# Mutational analysis of a minibinder against a DUF1579 domain-containing protein

Target, a DUF1579 domain-containing protein from Sphingomonadales (possibly a single domain of it): MNDPLDLNGVWYGRYDSRVEPQDNSFIALIEELGGALSGTISEPDGDGGIRRATISGRRTGQALYFVKQYSGLWTHAVQYSGRVDGEGLVVSGTWNLDWLTGGFEMQREKFSEEELEEDFEVEVVEPINLI

Starting design, a 69-residue minibinder: MSLISELFKQLEKVIKKDNENEMEEFLKRLLSVKKTESSGLSKPELDFLEAMIFVLQEMIEKKKKKKKQ

Modelled complex:
């Protein structure tokens, strides 16, 4: 009964923008029920704060569409249109806001029950980090 | 793989497991990284770390409200 393309989960995303040319990352928490998408997006504002938005949309097959509605100081909404890949791991597409458009991508991991029971990942010790 | 990338993978895993104690422990780790490693992170990395902390704090708060005793 589970749909492997269903978008429930936590997503790491990025979008391209002419007015914000770099570091446009975000975290999306998405719920999907019967093809209806809802959730939130949290993105750094570049000044130490977090911009919040809600999303609302739909997915049919691999095609999806949602509106990202900012809250707080910003009140505009951005339209996102894209496709999820056949494995349900990467969404890519475009965003539109009146006079602006750009690309976006979101990705996630799918974990087996075995991976979910693994210890924390501190085994990688890099020369520049003391973890 | 960067430190931030590994932390996000763990955030995703912790949220999927939906276990409050594990969420609180991971939040402590994220806060410790912010306190002790921030000078070694680029500005985009530090900004994203803040977003991860924010998201996890909100999820923990929501779970506590639903299980209020």

The site centres on target strands that expose V10, Y12, I27, L29 and I50, with P44 and R52 alongside. Binder helix 3 lies across this largely hydrophobic surface, while helix 1 reaches from target V10 to an acid-rich stretch containing E109, F111 and L116. All structures and outcomes here are computed predictions, not measurements, and real binding may differ. Each step mutates the best design so far, called the incumbent.

## Step 1: K13M + P44R + D47N + A51W

Binder K13 rests on target F111 and L116, binder P44 meets target D23, and binder D47 and A51 touch target P44. From what the model says, these mutations likely diminish binding greatly. No reliable pose emerges, so the loss cannot be traced to any one of them.

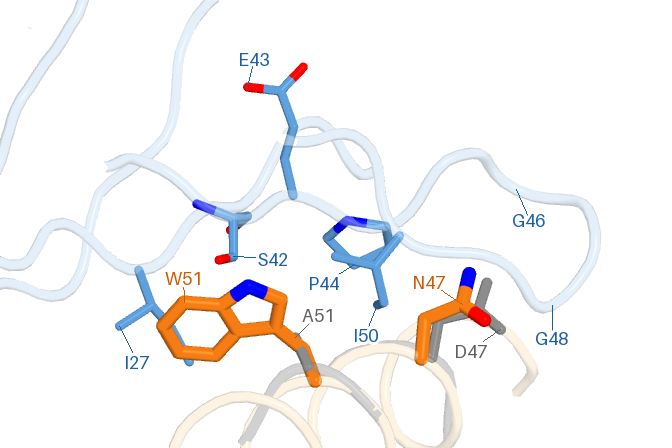
A51W and D47N overlaid on the earlier pose near target I27, S42, P44 and I50, with old side chains gray, new ones orange and target residues blue. Each close-up shows one of several predicted models, with close polar atoms joined by dashes; the discussion ignores those that don't recur across predictions.

## Step 2: D47L

Binder D47 lies against target P44. The predicted outcome of D47L is a strongly destabilized complex. Leucine settles on target G48, G49 and I50, and the pose shifts: binder K43 loses its hydrogen bond to the target G46 backbone, and binder A51 and F54 leave target P44 and I50, respectively. The new packing may draw helix 3 out of position.

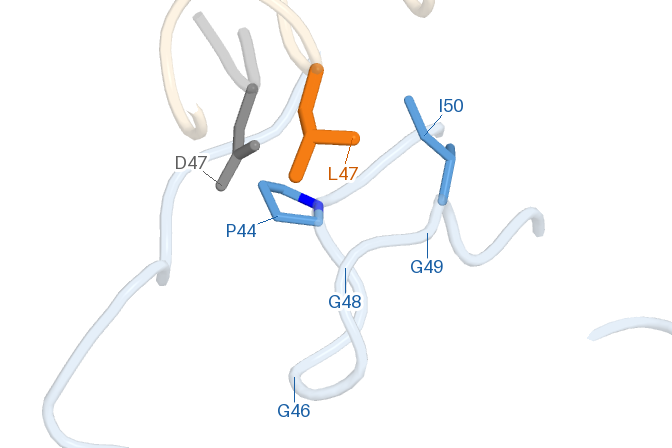
D47L beside target P44, G48, G49 and I50.

## Step 3: E12R + K13H + F48M + E58L

Binder E12 hydrogen-bonds to the target E109 backbone, and K13 touches target F111 and L116. Binder F48 covers target Y12, S25 and I27, while E58 forms a salt bridge with target R52. In this variant, the modelled association is far weaker than in the incumbent. The binder cannot be placed with confidence; losing an aromatic ring and a charge pair together may contribute.

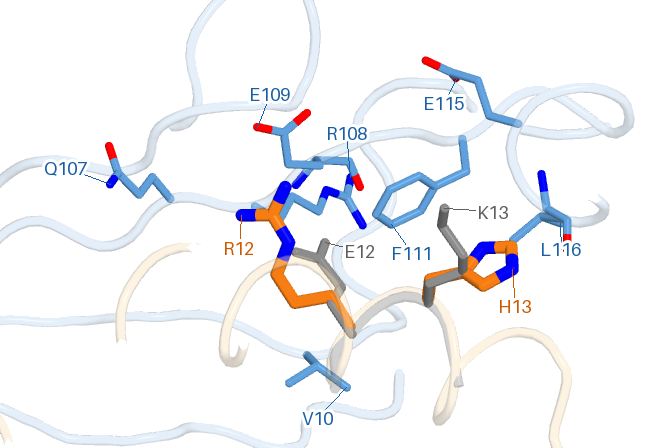
E12R and K13H overlaid on the earlier pose near target R108, E109, F111 and L116.

## Step 4: F8W + K9F + K17M + E37W

Binder F8 sits on target V10, W11, Y12 and I27, K9 touches target E109, and K17 hydrogen-bonds to the target L116 backbone. Binder E37, on helix 2, has no persistent contact. With these mutations, predicted binding comes out much weaker than for the incumbent. The pose is uncertain, so crowding by the larger rings is only a possible explanation.

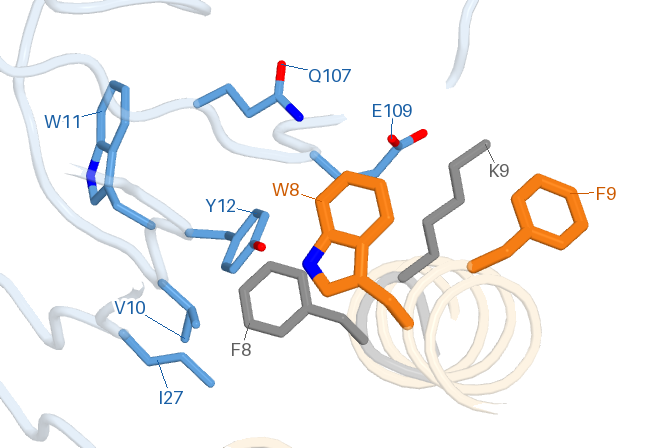
F8W and K9F near target V10, Y12, I27 and E109.

## Step 5: K9R

Binder K9, on helix 1, leans on target E109. The complex bearing K9R is predicted to be tighter than with the incumbent. Arginine keeps that contact, reaches target F111 and forms salt bridges with target E109 and E115; binder F26 also meets target F120. The broad guanidinium group probably spans these carboxylates better than lysine's amine does. K9R is carried forward.

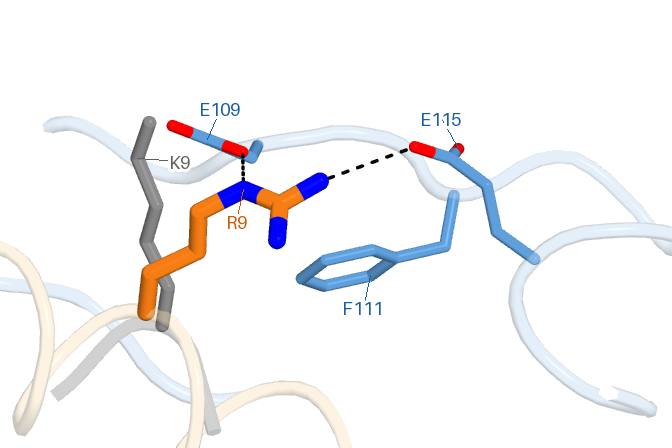
K9R with target E109, F111 and E115.

## Step 6: E12Q + K16E + D47N + A51M

Binder E12 hydrogen-bonds to the backbone of target E109 while lying near its negative charge. Binder K16 touches target L116, and binder D47 and A51 touch target P44. According to the model, the combination likely enhances binding.

Binder Q12 keeps the backbone bond without the repulsion, E16 stays on target L116, and N47 gains a hydrogen bond to target D23. Binder M51 spreads over target S25, F26, I27, S42, E43, P44 and I50, while binder M52 largely withdraws from target I27. Neutral amides near acids and fuller packing plausibly help, although no single mutation can be credited. All four enter the incumbent.

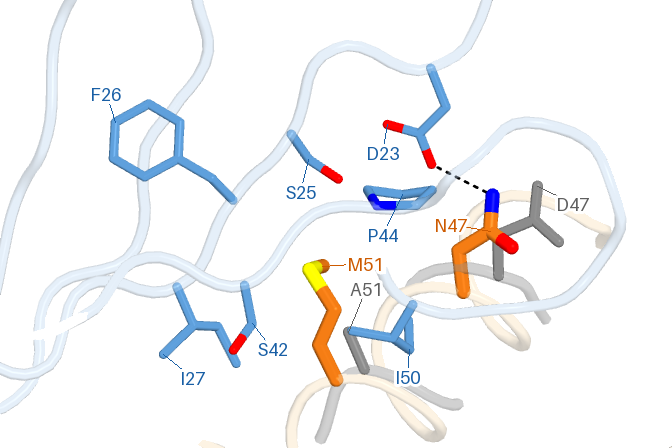
A51M and D47N with target D23, S25, I27, P44 and I50.

## Step 7: M59Q

Binder M59, on helix 3, contacts target L29. The computed outcome of M59Q is a less stable complex. Glutamine still reaches that leucine, but its polar amide is probably a poorer partner for it. Elsewhere, binder M51 loses target S42, and binder K13 trades packing on target D119 for a salt bridge with target E118. Methionine is retained.

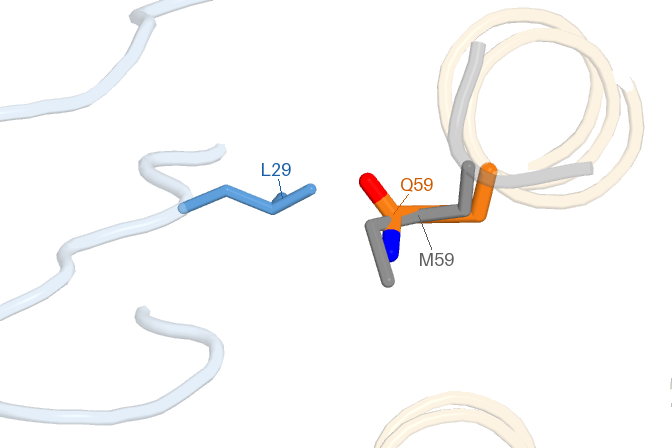
M59Q beside target L29.

## Step 8: N47H + F54L + E58I + K62R

Binder N47 hydrogen-bonds to target D23, and F54 covers target I50 and R52. Binder E58 and K62 form salt bridges with target R52 and E31, respectively. In this variant, the interaction is expected to be far weaker than in the incumbent. No dependable pose is found, perhaps because several polar anchors of helix 3 change at once.

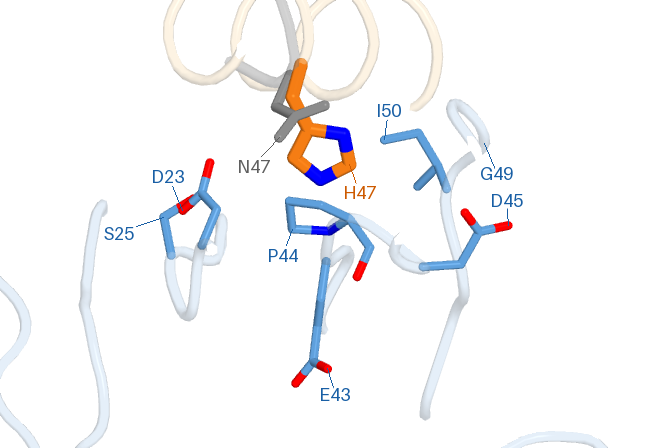
N47H overlaid on the earlier pose near target D23, S25, P44 and I50.

## Step 9: R9E

Binder R9 touches target F111 and pairs with target E109, E115 and D119. With R9E, computed binding comes out weaker than for the incumbent. Glutamate keeps the ring contact but forfeits the salt bridges and puts a like charge near target E109. Together with K9R, this suggests that the acidic patch favors a positive charge with long reach.

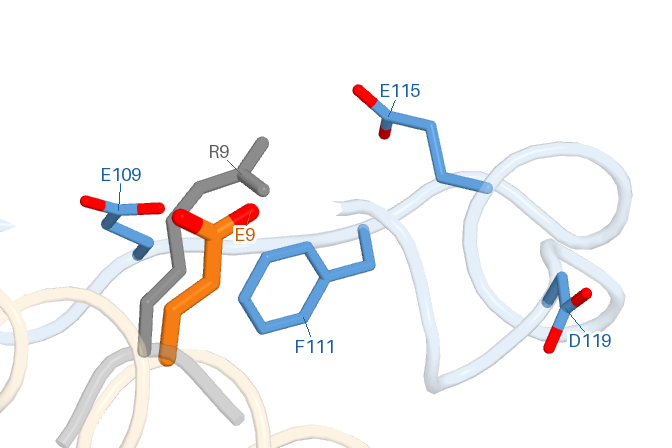
R9E with target E109, F111, E115 and D119.

## Step 10: M52F

Binder M52 only grazes target I27. The complex bearing M52F is predicted to be much looser than with the incumbent. Phenylalanine does pack against target I27, and binder Q12 and I15 gain contacts with target V10 and L29, respectively. These contacts do not explain the loss.

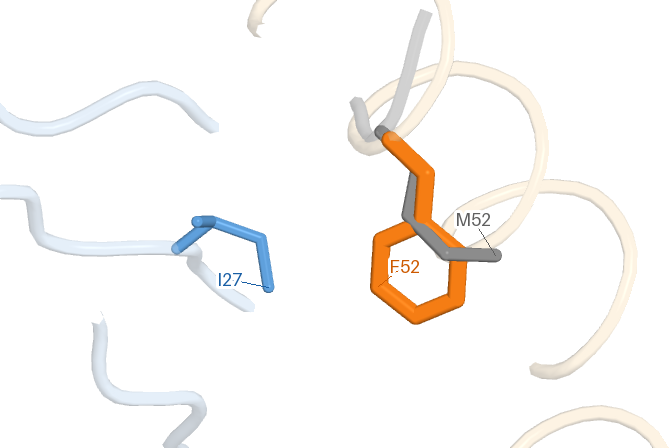
M52F beside target I27.

## Step 11: Q12I + V14G + E22K + E58R

Binder Q12 hydrogen-bonds to the target E109 backbone, binder V14 and E22 touch target F120, and binder E58 pairs with target R52. The model indicates that these mutations likely diminish binding sharply, and it offers no trustworthy pose. Several causes are plausible: the isoleucine side chain cannot hydrogen-bond, glycine tends to weaken helices, and arginine could repel target R52.

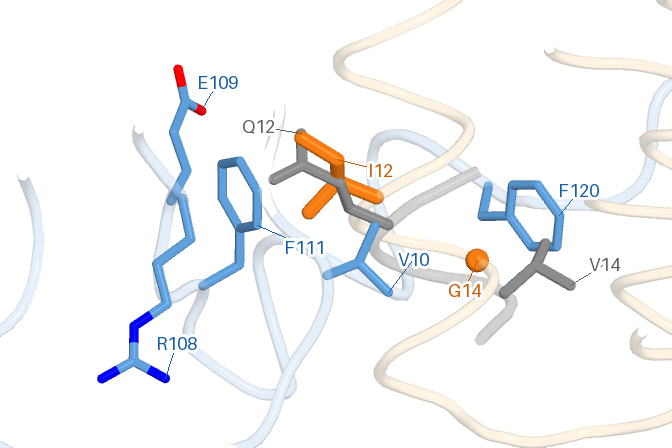
Q12I and V14G near target V10, E109, F111 and F120.

## Step 12: Q10E + K13I + R29K + M59Q

Binder Q10 has no lasting contact, whereas K13 engages target F111, L116, D119 and the E115 backbone. Binder R29 pairs with target E123, and M59 touches target L29. The expected outcome is a greatly destabilized complex.

Binder I13 keeps only target F111, and binder E10 and K29 have no steady partner. Binder Q59 remains on target L29. M59Q is unfavorable alone, and the lost polar contacts probably add to its cost.

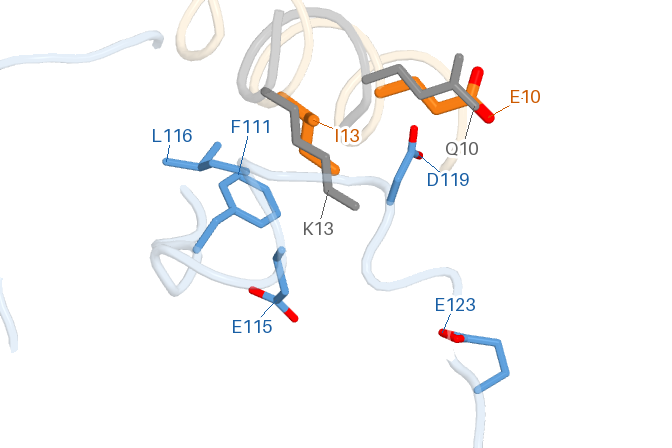
K13I and Q10E near target F111, E115, L116 and D119.

## Step 13: F8S + R9Y + K13H + E50N

Binder F8 covers target V10, Y12 and I27, binder R9 and K13 form salt bridges with the acidic stretch, and binder E50 touches target I50. In this variant, the predicted association is weaker than in the incumbent.

Binder S8 retains only target Y12, adding a backbone hydrogen bond to it. Binder Y9 and H13 reach target F120 but make no salt bridges, and N50 merely brushes target G48 and I50. Lost hydrophobic coverage and charge pairing may outweigh the gains.

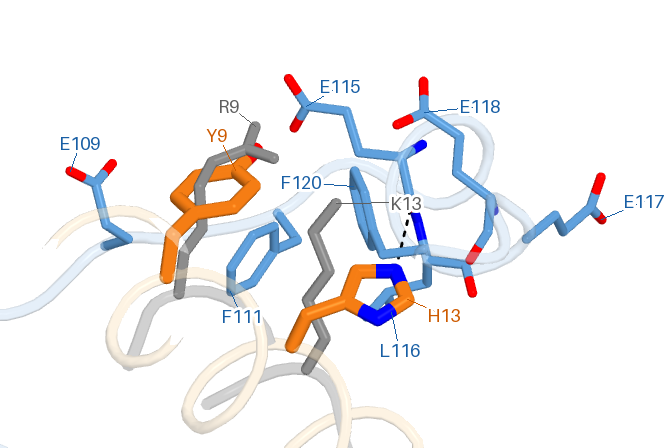
K13H and R9Y with target E109, F111, E115, L116 and F120.

## Step 14: I4M + I15V + E24Q + F54V

Binder I4 and E24 have no stable target contact, I15 touches target V10, and F54 lies on target I50 and R52. With these mutations, modelled binding comes out stronger than for the incumbent.

Both valines keep their predecessors' partners, and binder M4 and Q24 remain unengaged. Binder K13 and E22 stop packing against target D119 and F120, respectively. Smaller side chains appear sufficient at 15 and 54, but the contacts do not account for the gain. All four mutations are carried forward.

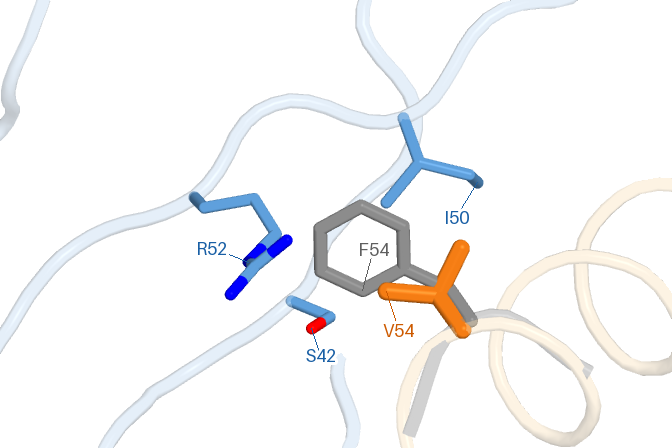
F54V with target S42, I50 and R52.

## Step 15: V15L

Binder V15 rests on target V10. The modelled complex bearing V15L is likely about as tight as with the incumbent. Leucine keeps the same partner, which binder Q12 now also touches. The position seems tolerant of aliphatic size, and valine stays.

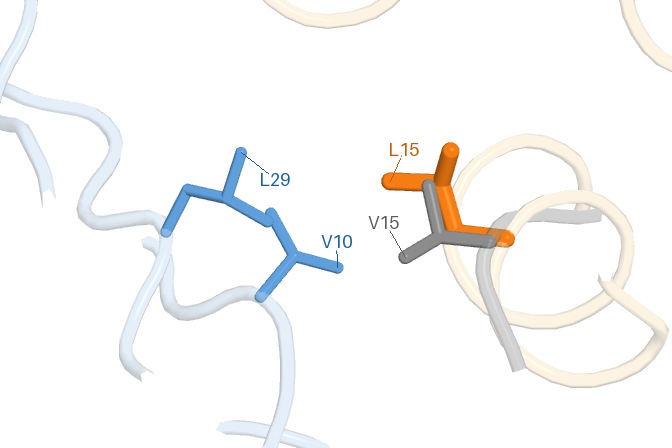
V15L near target V10 and L29.

## Step 16: E16N + E22K + E50M + E58R

Binder E16 touches target L116, binder E22 has no regular partner, and binder E50 meets target I50. Binder E58 hydrogen-bonds to target T40 and pairs with target R52. From what the model says, the set likely diminishes binding.

Binder N16 and M50 keep the earlier contacts and K22 makes none, but R58 only skims target T40, and binder M51 loses target I50. Charge reversal beside target R52 is a plausible cause, though it is not tested alone.

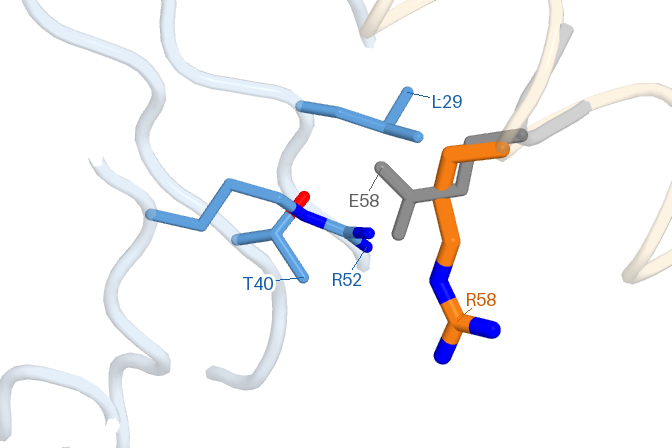
E58R near target L29, T40 and R52.

## Step 17: E22D + F48H + M52Y + M59L

Binder E22 is unengaged, F48 covers target Y12 and I27, M52 lightly touches target I27, and M59 meets target L29. The predicted outcome is a destabilized complex.

Binder H48 hydrogen-bonds to target Y12 and S25 but leaves target I27, which binder Y52 now contacts. Binder L59 keeps target L29, D22 reaches target F120, and binder E6 approaches the like charge of target D119. A more polar residue at 48 may be costly, as may a ring at 52, consistent with M52F.

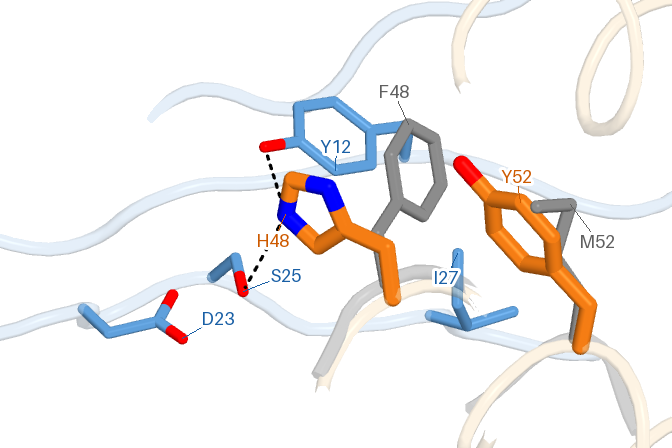
F48H and M52Y with target Y12, D23, S25 and I27.

## Step 18: N47K

Binder N47 hydrogen-bonds to target D23 and touches target P44. In the N47K variant, the computed interaction is weaker than in the incumbent. Despite its charge, lysine does not pair with the aspartate; it reaches target I50 and the backbone of target G48 and G49. Binder E50 and V54 lose target I50, and binder M51 loses target S25. As with D47L, a side chain turned toward these glycines appears to disturb helix 3.

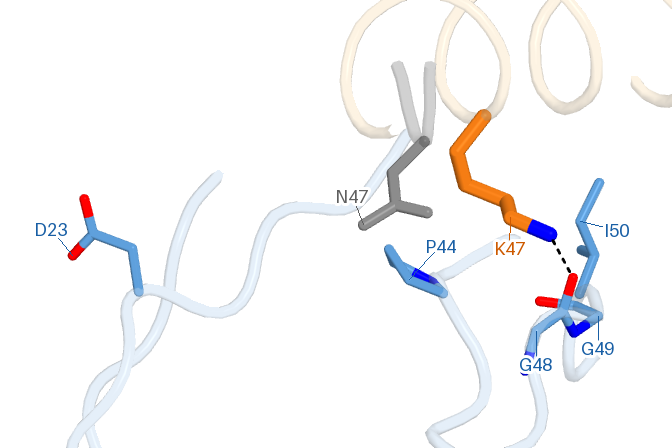
N47K with target D23, P44, G48, G49 and I50.

## Step 19: R9V + Q12E + K13R + E25R

Binder R9 pairs with target E109 and E115, whose backbones hydrogen-bond to binder Q12 and K13, respectively. Binder E25 scarcely reaches target E123. With these mutations, predicted binding comes out weaker than for the incumbent.

Binder V9 keeps only target F111, E12 retains the backbone bond, R13 adds target F120 and the E118 backbone, and R25 has no lasting contact. Removing the salt bridges while returning an acid to this acidic region probably outweighs the additions.

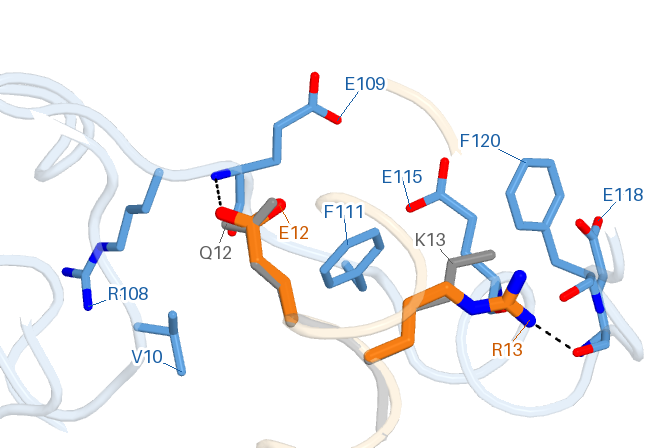
K13R and Q12E with target R108, E109, F111, E115 and E118.

## The final design and what the target favors

The best design comes from step 14 and carries I4M + K9R + E12Q + I15V + K16E + E24Q + D47N + A51M + F54V. It is predicted to bind far better than the start, with a confidently modelled interface.

Final design: MSLMSELFRQLQKVVEKDNENEMQEFLKRLLSVKKTESSGLSKPELNFLEMMIVVLQEMIEKKKKKKKQ

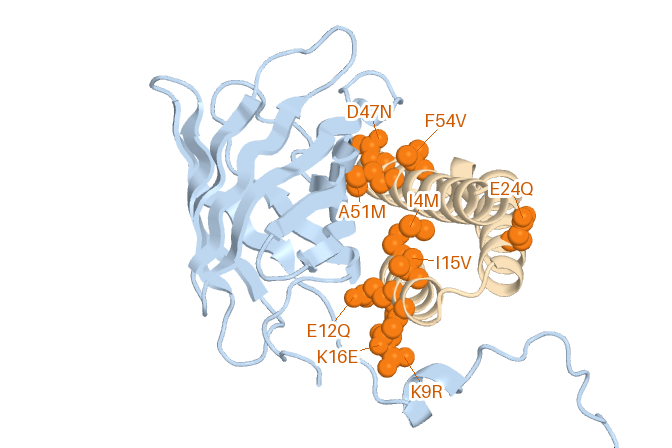
The final complex, with the target pale blue, the binder pale orange and side chains that differ from the start as orange spheres.

On the target's strands, the predictions favor hydrophobic coverage: binder F8 and F48 over target Y12 and I27, a flexible M51 between target I27 and P44, V55 on target I27, and M59 on target L29. Valine suffices at binder 54, and valine or leucine at 15. The support for F8, F48, M51 and V54 comes from combined mutations and is therefore less direct.

Around this core, the predictions favor matched polar groups. The clearest is arginine at binder 9, facing target E109 and E115. Neutral amides at binder 12 and 47 suit the target E109 backbone and D23, respectively, while binder K13 lies along target F111 and L116. An acid at binder 58 complements target R52, and lysine at 62 complements target E31.

The predictions disfavor glutamate at binder 9, leucine or lysine at 47, glutamine at 59 and an aromatic ring at 52, even where the substitution creates new contacts.